Client: The target is the anaerobic benzoate catabolism transcriptional regulator from Microbacteriaceae: MAKNQKTIPYEDFMRDIRQSWSEDDWNIYNAISADFQKEMNDRAELGAALQSARKAQSLTQPTLSKLADVQQAEISRIERGVGNPTATTLFRLTHALGLKLAFIPDKESERTQL

The starting antibody Fv, numbered sequentially along its heavy (HC) and light (LC) chains, is: VH: QVQLQESGPGLVKPSETLSLTCTVSGFPVTSHASHWVRQAPGKGLEWLGVIPIRGFTEYNTPFTSRLTISVDTSKNQFSLKLSSVTAADTAVYYCARAANMALDHWGQGTLVTVSS VL: EIVLTQSPDFQSVTPKEKVTITCRASQSVGDDLHWYQQKPDQSPKLLIKHASTLESGIPSRFSGSGSGTDFTLTINSLEAEDAATYYCQQDKDNPLTFGQGTKLEIK

Structure prediction before any mutation:
């Protein structure tokens, strides 16, 4: 038994495992990866919209935190696209900004019937 | 044609209240956050406070007990009052507005000297 | 409170040279940093907003770069009228703060 124990970087380990995948394994992986990327894009879009609205009113994150009764750290996470705010949090933020939540059509979803 | 203009007494006695008015034109005073900034002679810029578009006035920490910033929408003006002044409050006082956080327009400044 | 430290405090430069001024924040400000020019006996003037966006009406020889804690104002091909003091300013956190200023002299 060799005395040297090697650590394998996570990406190298995963590459070796993925080489043994069937076509079905790859199809599942790709579907999960696409769903995850879409969620990350949605959170980034929400975060950019919040930041733009806050800056349009010349508010710092701490000031918006006080106005909305939302922790400043939560505002920061939402703006960076890593937050998962509740509907209550979104209502507090939009009310403090003098805004209203709305559902608008997504032009990409209009092309689901190819 | 956005303009801001400071006005008020240039000489204030120690322990009294420094009072300045900023008259704005080319935009409603309610459309942008309104800031006060000062600069002691030969020194850098010091932020004093802001009246936001929405919400409450914010003050720089050393001034929270002495400083009041207010707005008069009917005159298109905002104002500064700094109580209990000393020689350390001698400075050029600027009013400014914010657009998307950045202070994009400033008044020309007014020197206020605190002296007996 | 976020402290902004500019470097250098003073620089004497020849016209047409490239000038670089740095601003370091004591903690991350993202891109919430702006640059102002103040000529002698004048009010400050906004040059660069949000780290890198040139303000309308400012000559294209001015540019800004950086994010987080390290920021740079660059003047390509300095002109005599650029003799001024330059300030960085952050609005990531309260209170809003300015750097101590960088004075540029020509010749």

Consultant: All structures and binding changes here are computed predictions, not measurements.

Client: The first round is HC Pro52Thr, in CDR-H2. The proline only grazes target Leu59. What happens?

Consultant: The mutation is predicted to be advantageous and is kept. Threonine rests against target Leu59, although HC Arg54 loses its packing against target Gln57. The gain may come from threonine's methyl group meeting the hydrophobic leucine, or from freeing the backbone of proline's ring.

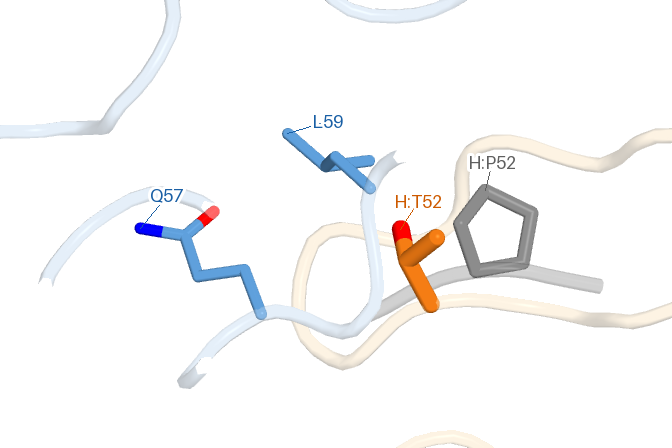
HC Pro52Thr near target Gln57 and Leu59, with the old side chain gray, the new one orange and target residues blue. These views use one predicted model apiece and draw its polar contacts as dashes; the discussion ignores those that don't recur across predictions.

Client: What about HC Arg54Gly, in the same loop? The arginine now only brushes target Gln57, His95, Ala96, Leu97 and Gly98.

Consultant: It comes out ahead in the prediction and is carried forward. Glycine makes no lasting target contact. Perhaps a long, charged side chain cost more than its glancing contacts returned, or glycine lets the loop relax.

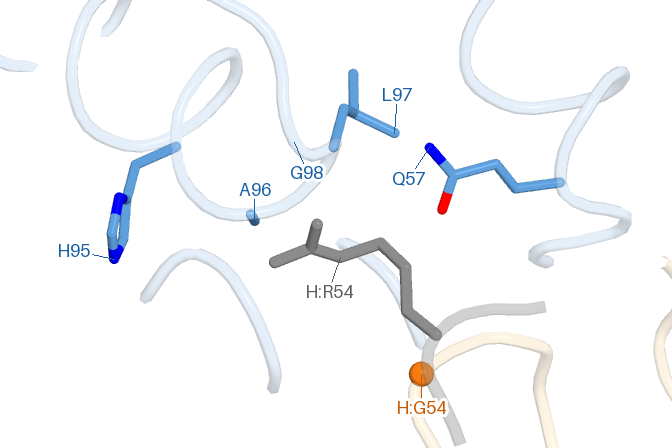
HC Arg54Gly with target Gln57, His95, Ala96, Leu97 and Gly98.

Client: In CDR-L3, LC Asn94 hydrogen-bonds to target Thr60 and Thr63 and lies against Thr60. How does LC Asn94Asp fare?

Consultant: It is predicted to bind more weakly, so asparagine stays. Aspartate keeps those contacts, but HC Glu58 loses its hydrogen bond to target Thr63. Two negative charges around one threonine may be unfavorable.

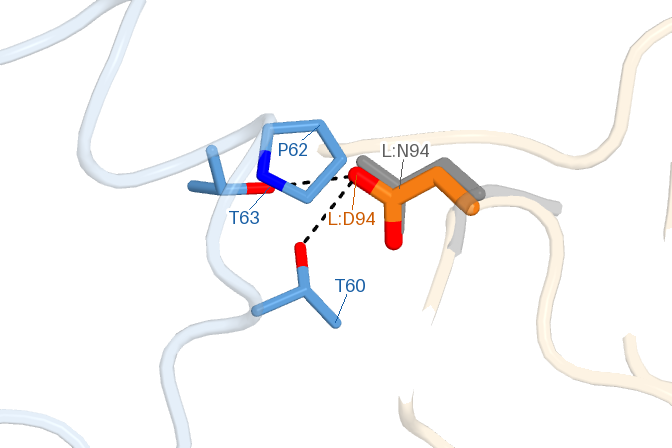
LC Asn94Asp with target Thr60, Pro62 and Thr63.

Client: And HC Ala102Pro, in CDR-H3, where alanine has no consistent target contact?

Consultant: This variant is predicted to bind more tightly and becomes the best design so far. Proline has no consistent contact either, so contacts don't explain the gain. Its ring might hold the loop in a useful shape.

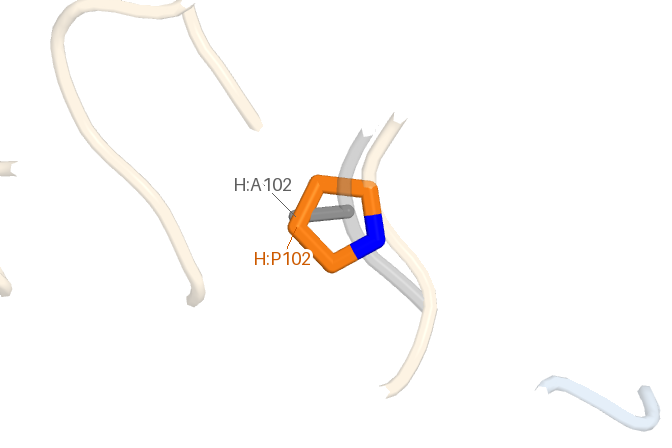
HC Ala102Pro, with no target residue close enough to draw.

Client: What does LC Asn94Tyr do, replacing the asparagine that bonds to target Thr60 and Thr63?

Consultant: It is predicted to be severely damaging and is dropped. Tyrosine still lies against Thr60, but trades both hydrogen bonds for one to the target Ser58 backbone. LC Asp93 gains contact with target Pro62, while HC Thr52 and Phe56 lose their packing against target Leu59 and Lys66, respectively, and HC Glu58 loses its bond to Thr63. The bulky ring probably displaces the neighboring heavy-chain loop.

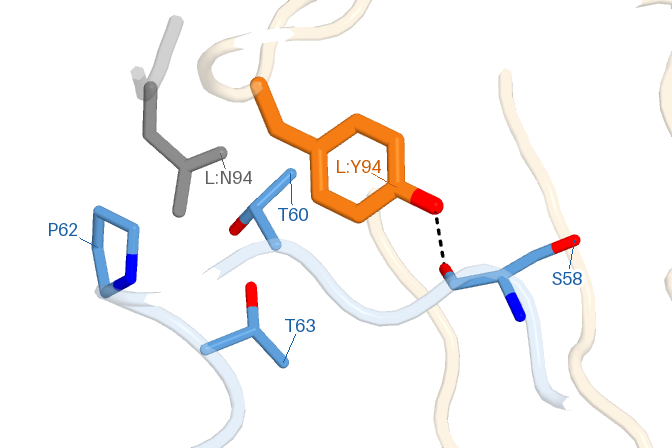
LC Asn94Tyr with target Ser58, Thr60, Pro62 and Thr63.

Client: HC Ala98, in CDR-H3, just reaches target Ser58. How does HC Ala98Gly compare?

Consultant: It comes out behind in the prediction, and alanine remains. Glycine forms a backbone hydrogen bond to that serine, but the extra flexibility or the missing methyl group may cost more than the bond provides.

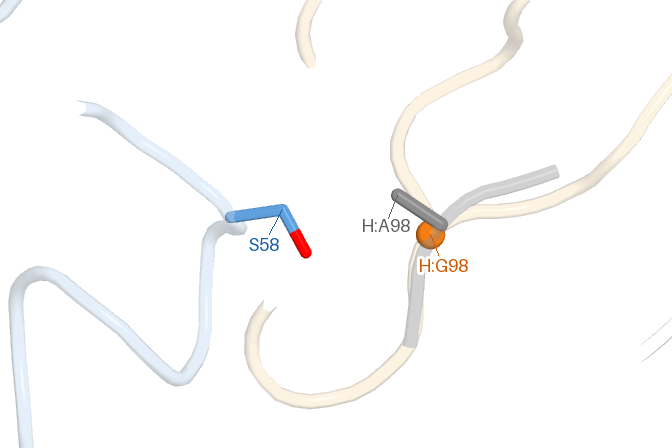
HC Ala98Gly beside target Ser58.

Client: The next round is HC Thr52Leu, changing the threonine that rests against target Leu59.

Consultant: Leucine is predicted to bind worse, so threonine stays. It still meets Leu59, but HC Phe56 loses contact with target Lys66. Its branched tip may nudge the loop aside; a more hydrophobic residue does not automatically fit better.

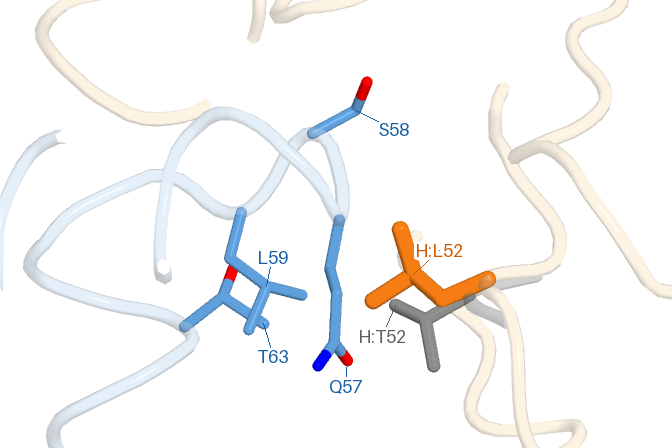
HC Thr52Leu with target Gln57, Ser58, Leu59 and Thr63.

Client: In CDR-H3, the backbone of HC Asn100 hydrogen-bonds to target Ser58. What about HC Asn100Val?

Consultant: It is predicted to bind far worse and is set aside. No reliable binding arrangement emerges, so its contacts can't be described. Asparagine adopts backbone angles that beta-branched valine disfavors, and this loop may need them.

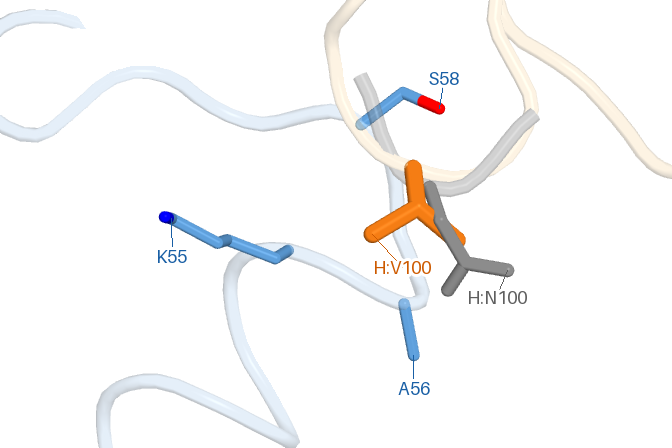
HC Asn100Val with target Lys55, Ala56 and Ser58.

Client: Its neighbor HC Met101 nestles against target Lys55, Ser58, Leu59 and Thr60, with a backbone hydrogen bond to Ser58. How does HC Met101Leu do?

Consultant: It falls far behind in the prediction, so methionine is retained. Leucine keeps the bond and most of the packing but misses Thr60, and HC Glu58 loses its bond to target Thr63. New contacts, HC Asn100 with target Lys55 and LC Asn94 with target Pro62, don't compensate. The site seems to need methionine's longer, unbranched chain.

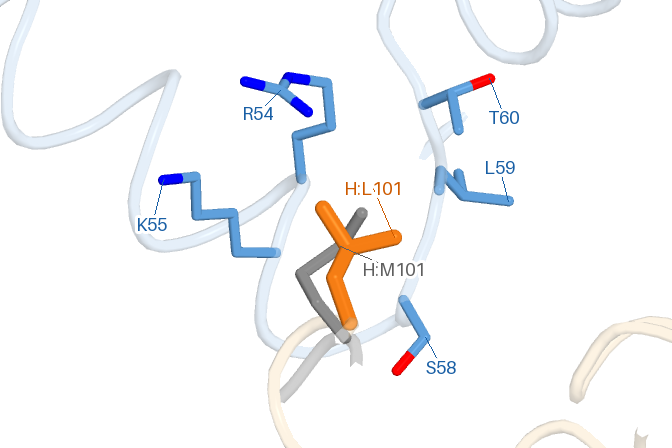
HC Met101Leu with target Arg54, Lys55, Ser58, Leu59 and Thr60.

Client: And LC Asp93Leu, in CDR-L3, where aspartate skims target Pro62?

Consultant: It is predicted to be tolerated, with about the same binding, and isn't adopted. Leucine settles against the proline ring, but that hydrophobic contact may be too peripheral to matter.

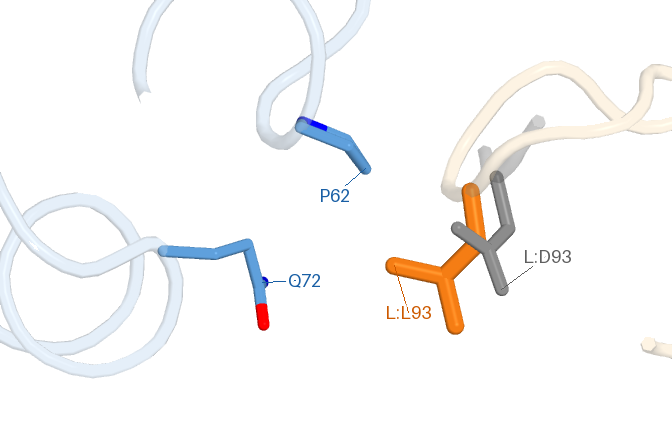
LC Asp93Leu with target Pro62 and Gln72.

Client: What about HC Met101Ile, at the methionine spanning target Lys55, Ser58, Leu59 and Thr60?

Consultant: Isoleucine is predicted to bind much more weakly and is rejected. The variant can't be placed on the target with confidence. Together with leucine's result, this suggests that hydrophobicity is insufficient here without methionine's reach and flexibility.

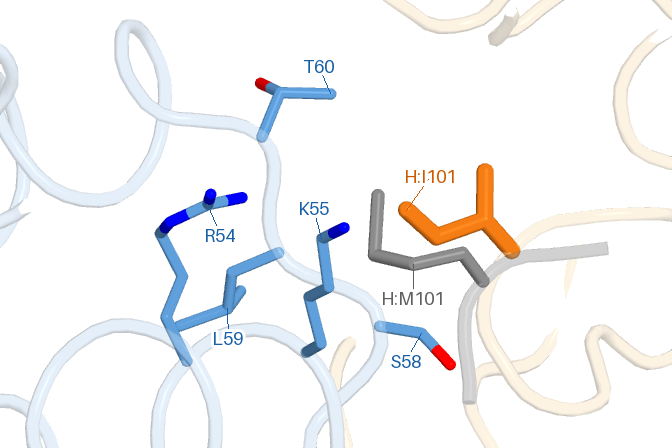
HC Met101Ile with target Arg54, Lys55, Ser58, Leu59 and Thr60.

Client: In CDR-H1, HC Ala33 lightly contacts target Gln57 and Ser58. What follows from HC Ala33Leu?

Consultant: The mutation is predicted to be damaging, so alanine stays. Leucine presses against Ser58, but HC Thr52 and Ile53 lose their packing against target Leu59 and Gln57, respectively. The added bulk probably props CDR-H2 away from the target.

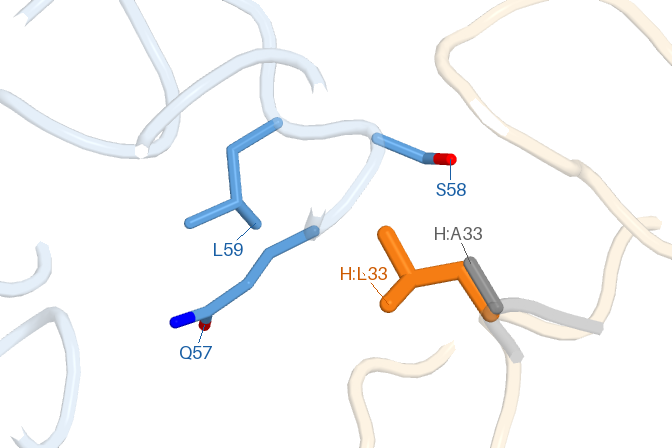
HC Ala33Leu with target Gln57, Ser58 and Leu59.

Client: HC Glu58, in CDR-H2, hydrogen-bonds to target Thr63, forms a salt bridge with target Lys66 and leans on both. Does HC Glu58Asp change anything?

Consultant: It comes out about level in the prediction, and glutamate remains. Aspartate loses the packing against Thr63 but keeps the other interactions, while LC Asn94 gains contact with target Pro62. The carboxylate appears to matter more than chain length.

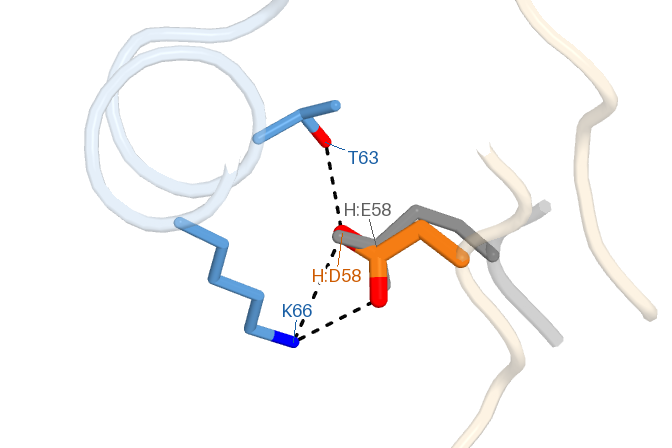
HC Glu58Asp with target Thr63 and Lys66.

Client: How about HC Ala98Tyr, at the alanine that just reaches target Ser58?

Consultant: It is predicted to be highly damaging and is discarded. There is no trustworthy pose to read contacts from, but the ring may simply lack room. Since glycine also fell behind, alanine seems to balance compactness with backbone restraint.

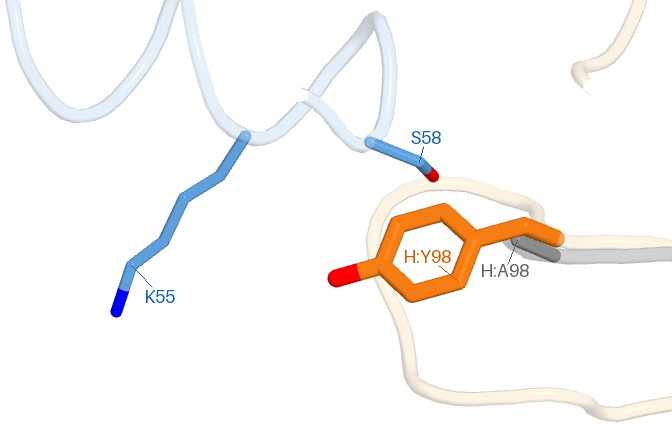
HC Ala98Tyr laid onto the earlier design's pose, with target Lys55 and Ser58.

Client: In CDR-L3, LC Lys92 makes only faint contact with target Thr60, Gln61 and Pro62. What does LC Lys92Tyr do?

Consultant: It is predicted to bind about as well as the best design so far, which stays unchanged. Tyrosine merely brushes Thr60 and Pro62, so neither side chain seems to contribute much.

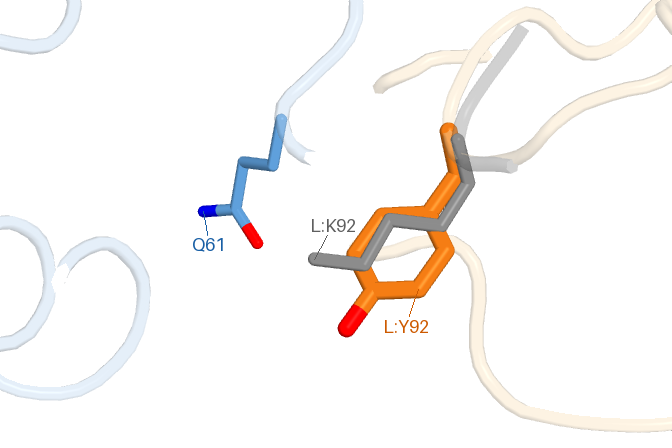
LC Lys92Tyr beside target Gln61.

Client: And HC Thr52His, replacing the threonine against target Leu59?

Consultant: Histidine is predicted to be tolerated, without a clear gain, so threonine is kept. The ring contacts both target Leu59 and Thr63. Size alone is therefore unlikely to explain leucine's setback; a flat or partly polar side chain may fit more easily.

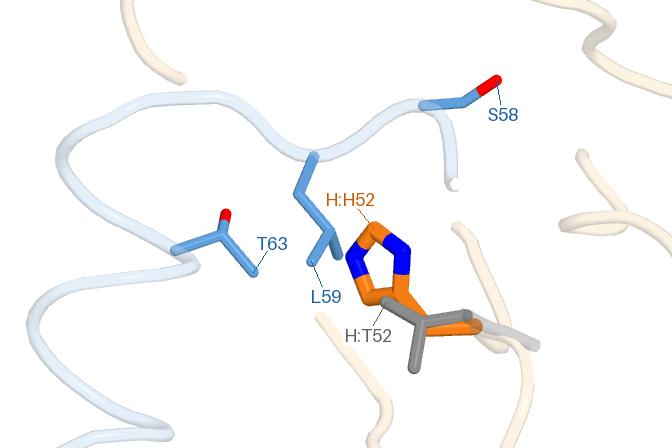
HC Thr52His with target Ser58, Leu59 and Thr63.

Client: Which design is best overall?

Consultant: HC Pro52Thr + HC Arg54Gly + HC Ala102Pro is predicted to bind far better than the start, with a confidently modelled interface. Its sequence is: VH: QVQLQESGPGLVKPSETLSLTCTVSGFPVTSHASHWVRQAPGKGLEWLGVITIGGFTEYNTPFTSRLTISVDTSKNQFSLKLSSVTAADTAVYYCARAANMPLDHWGQGTLVTVSS VL: EIVLTQSPDFQSVTPKEKVTITCRASQSVGDDLHWYQQKPDQSPKLLIKHASTLESGIPSRFSGSGSGTDFTLTINSLEAEDAATYYCQQDKDNPLTFGQGTKLEIK

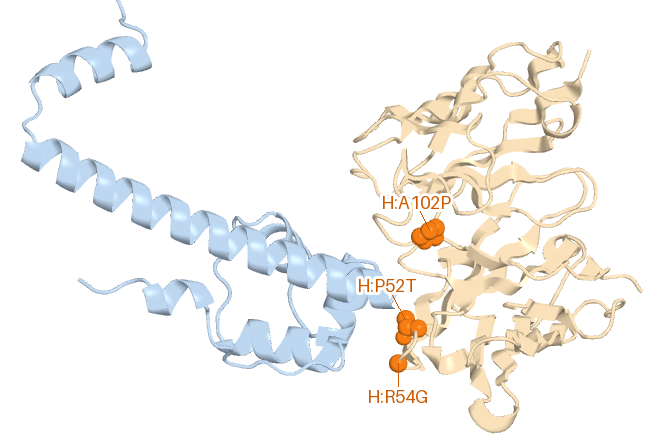
The final complex, with the target pale blue, the binder pale orange and side chains that differ from the start as orange spheres.

Client: What does this target want from a binder?

Consultant: The predictions favor a close fit around the target's Ser58 to Thr60 loop and its flanking helices. At the center, they favor flexible, unbranched methionine at HC 101 and asparagine at HC 100, both bonding through their backbones to target Ser58. At LC 94, neutral asparagine suits target Thr60 and Thr63, while either acidic residue at HC 58 serves target Thr63 and Lys66.

HC 52 does best with threonine or histidine against target Leu59. HC Ile53 and Phe56 add packing, and LC Asp31 and Asp32 form salt bridges with target Lys55, though no mutation tests these residues. Glycine at HC 54 and proline at HC 102 are favored, possibly for loop shape, and LC 92 and 93 show some freedom.

The predictions argue against bulk at HC 33, glycine or tyrosine at HC 98, leucine at HC 52, branched hydrophobic residues at HC 100 and 101, and an acid or large ring at LC 94. They favor preserving the central contacts over adding a new one that disturbs its neighbors.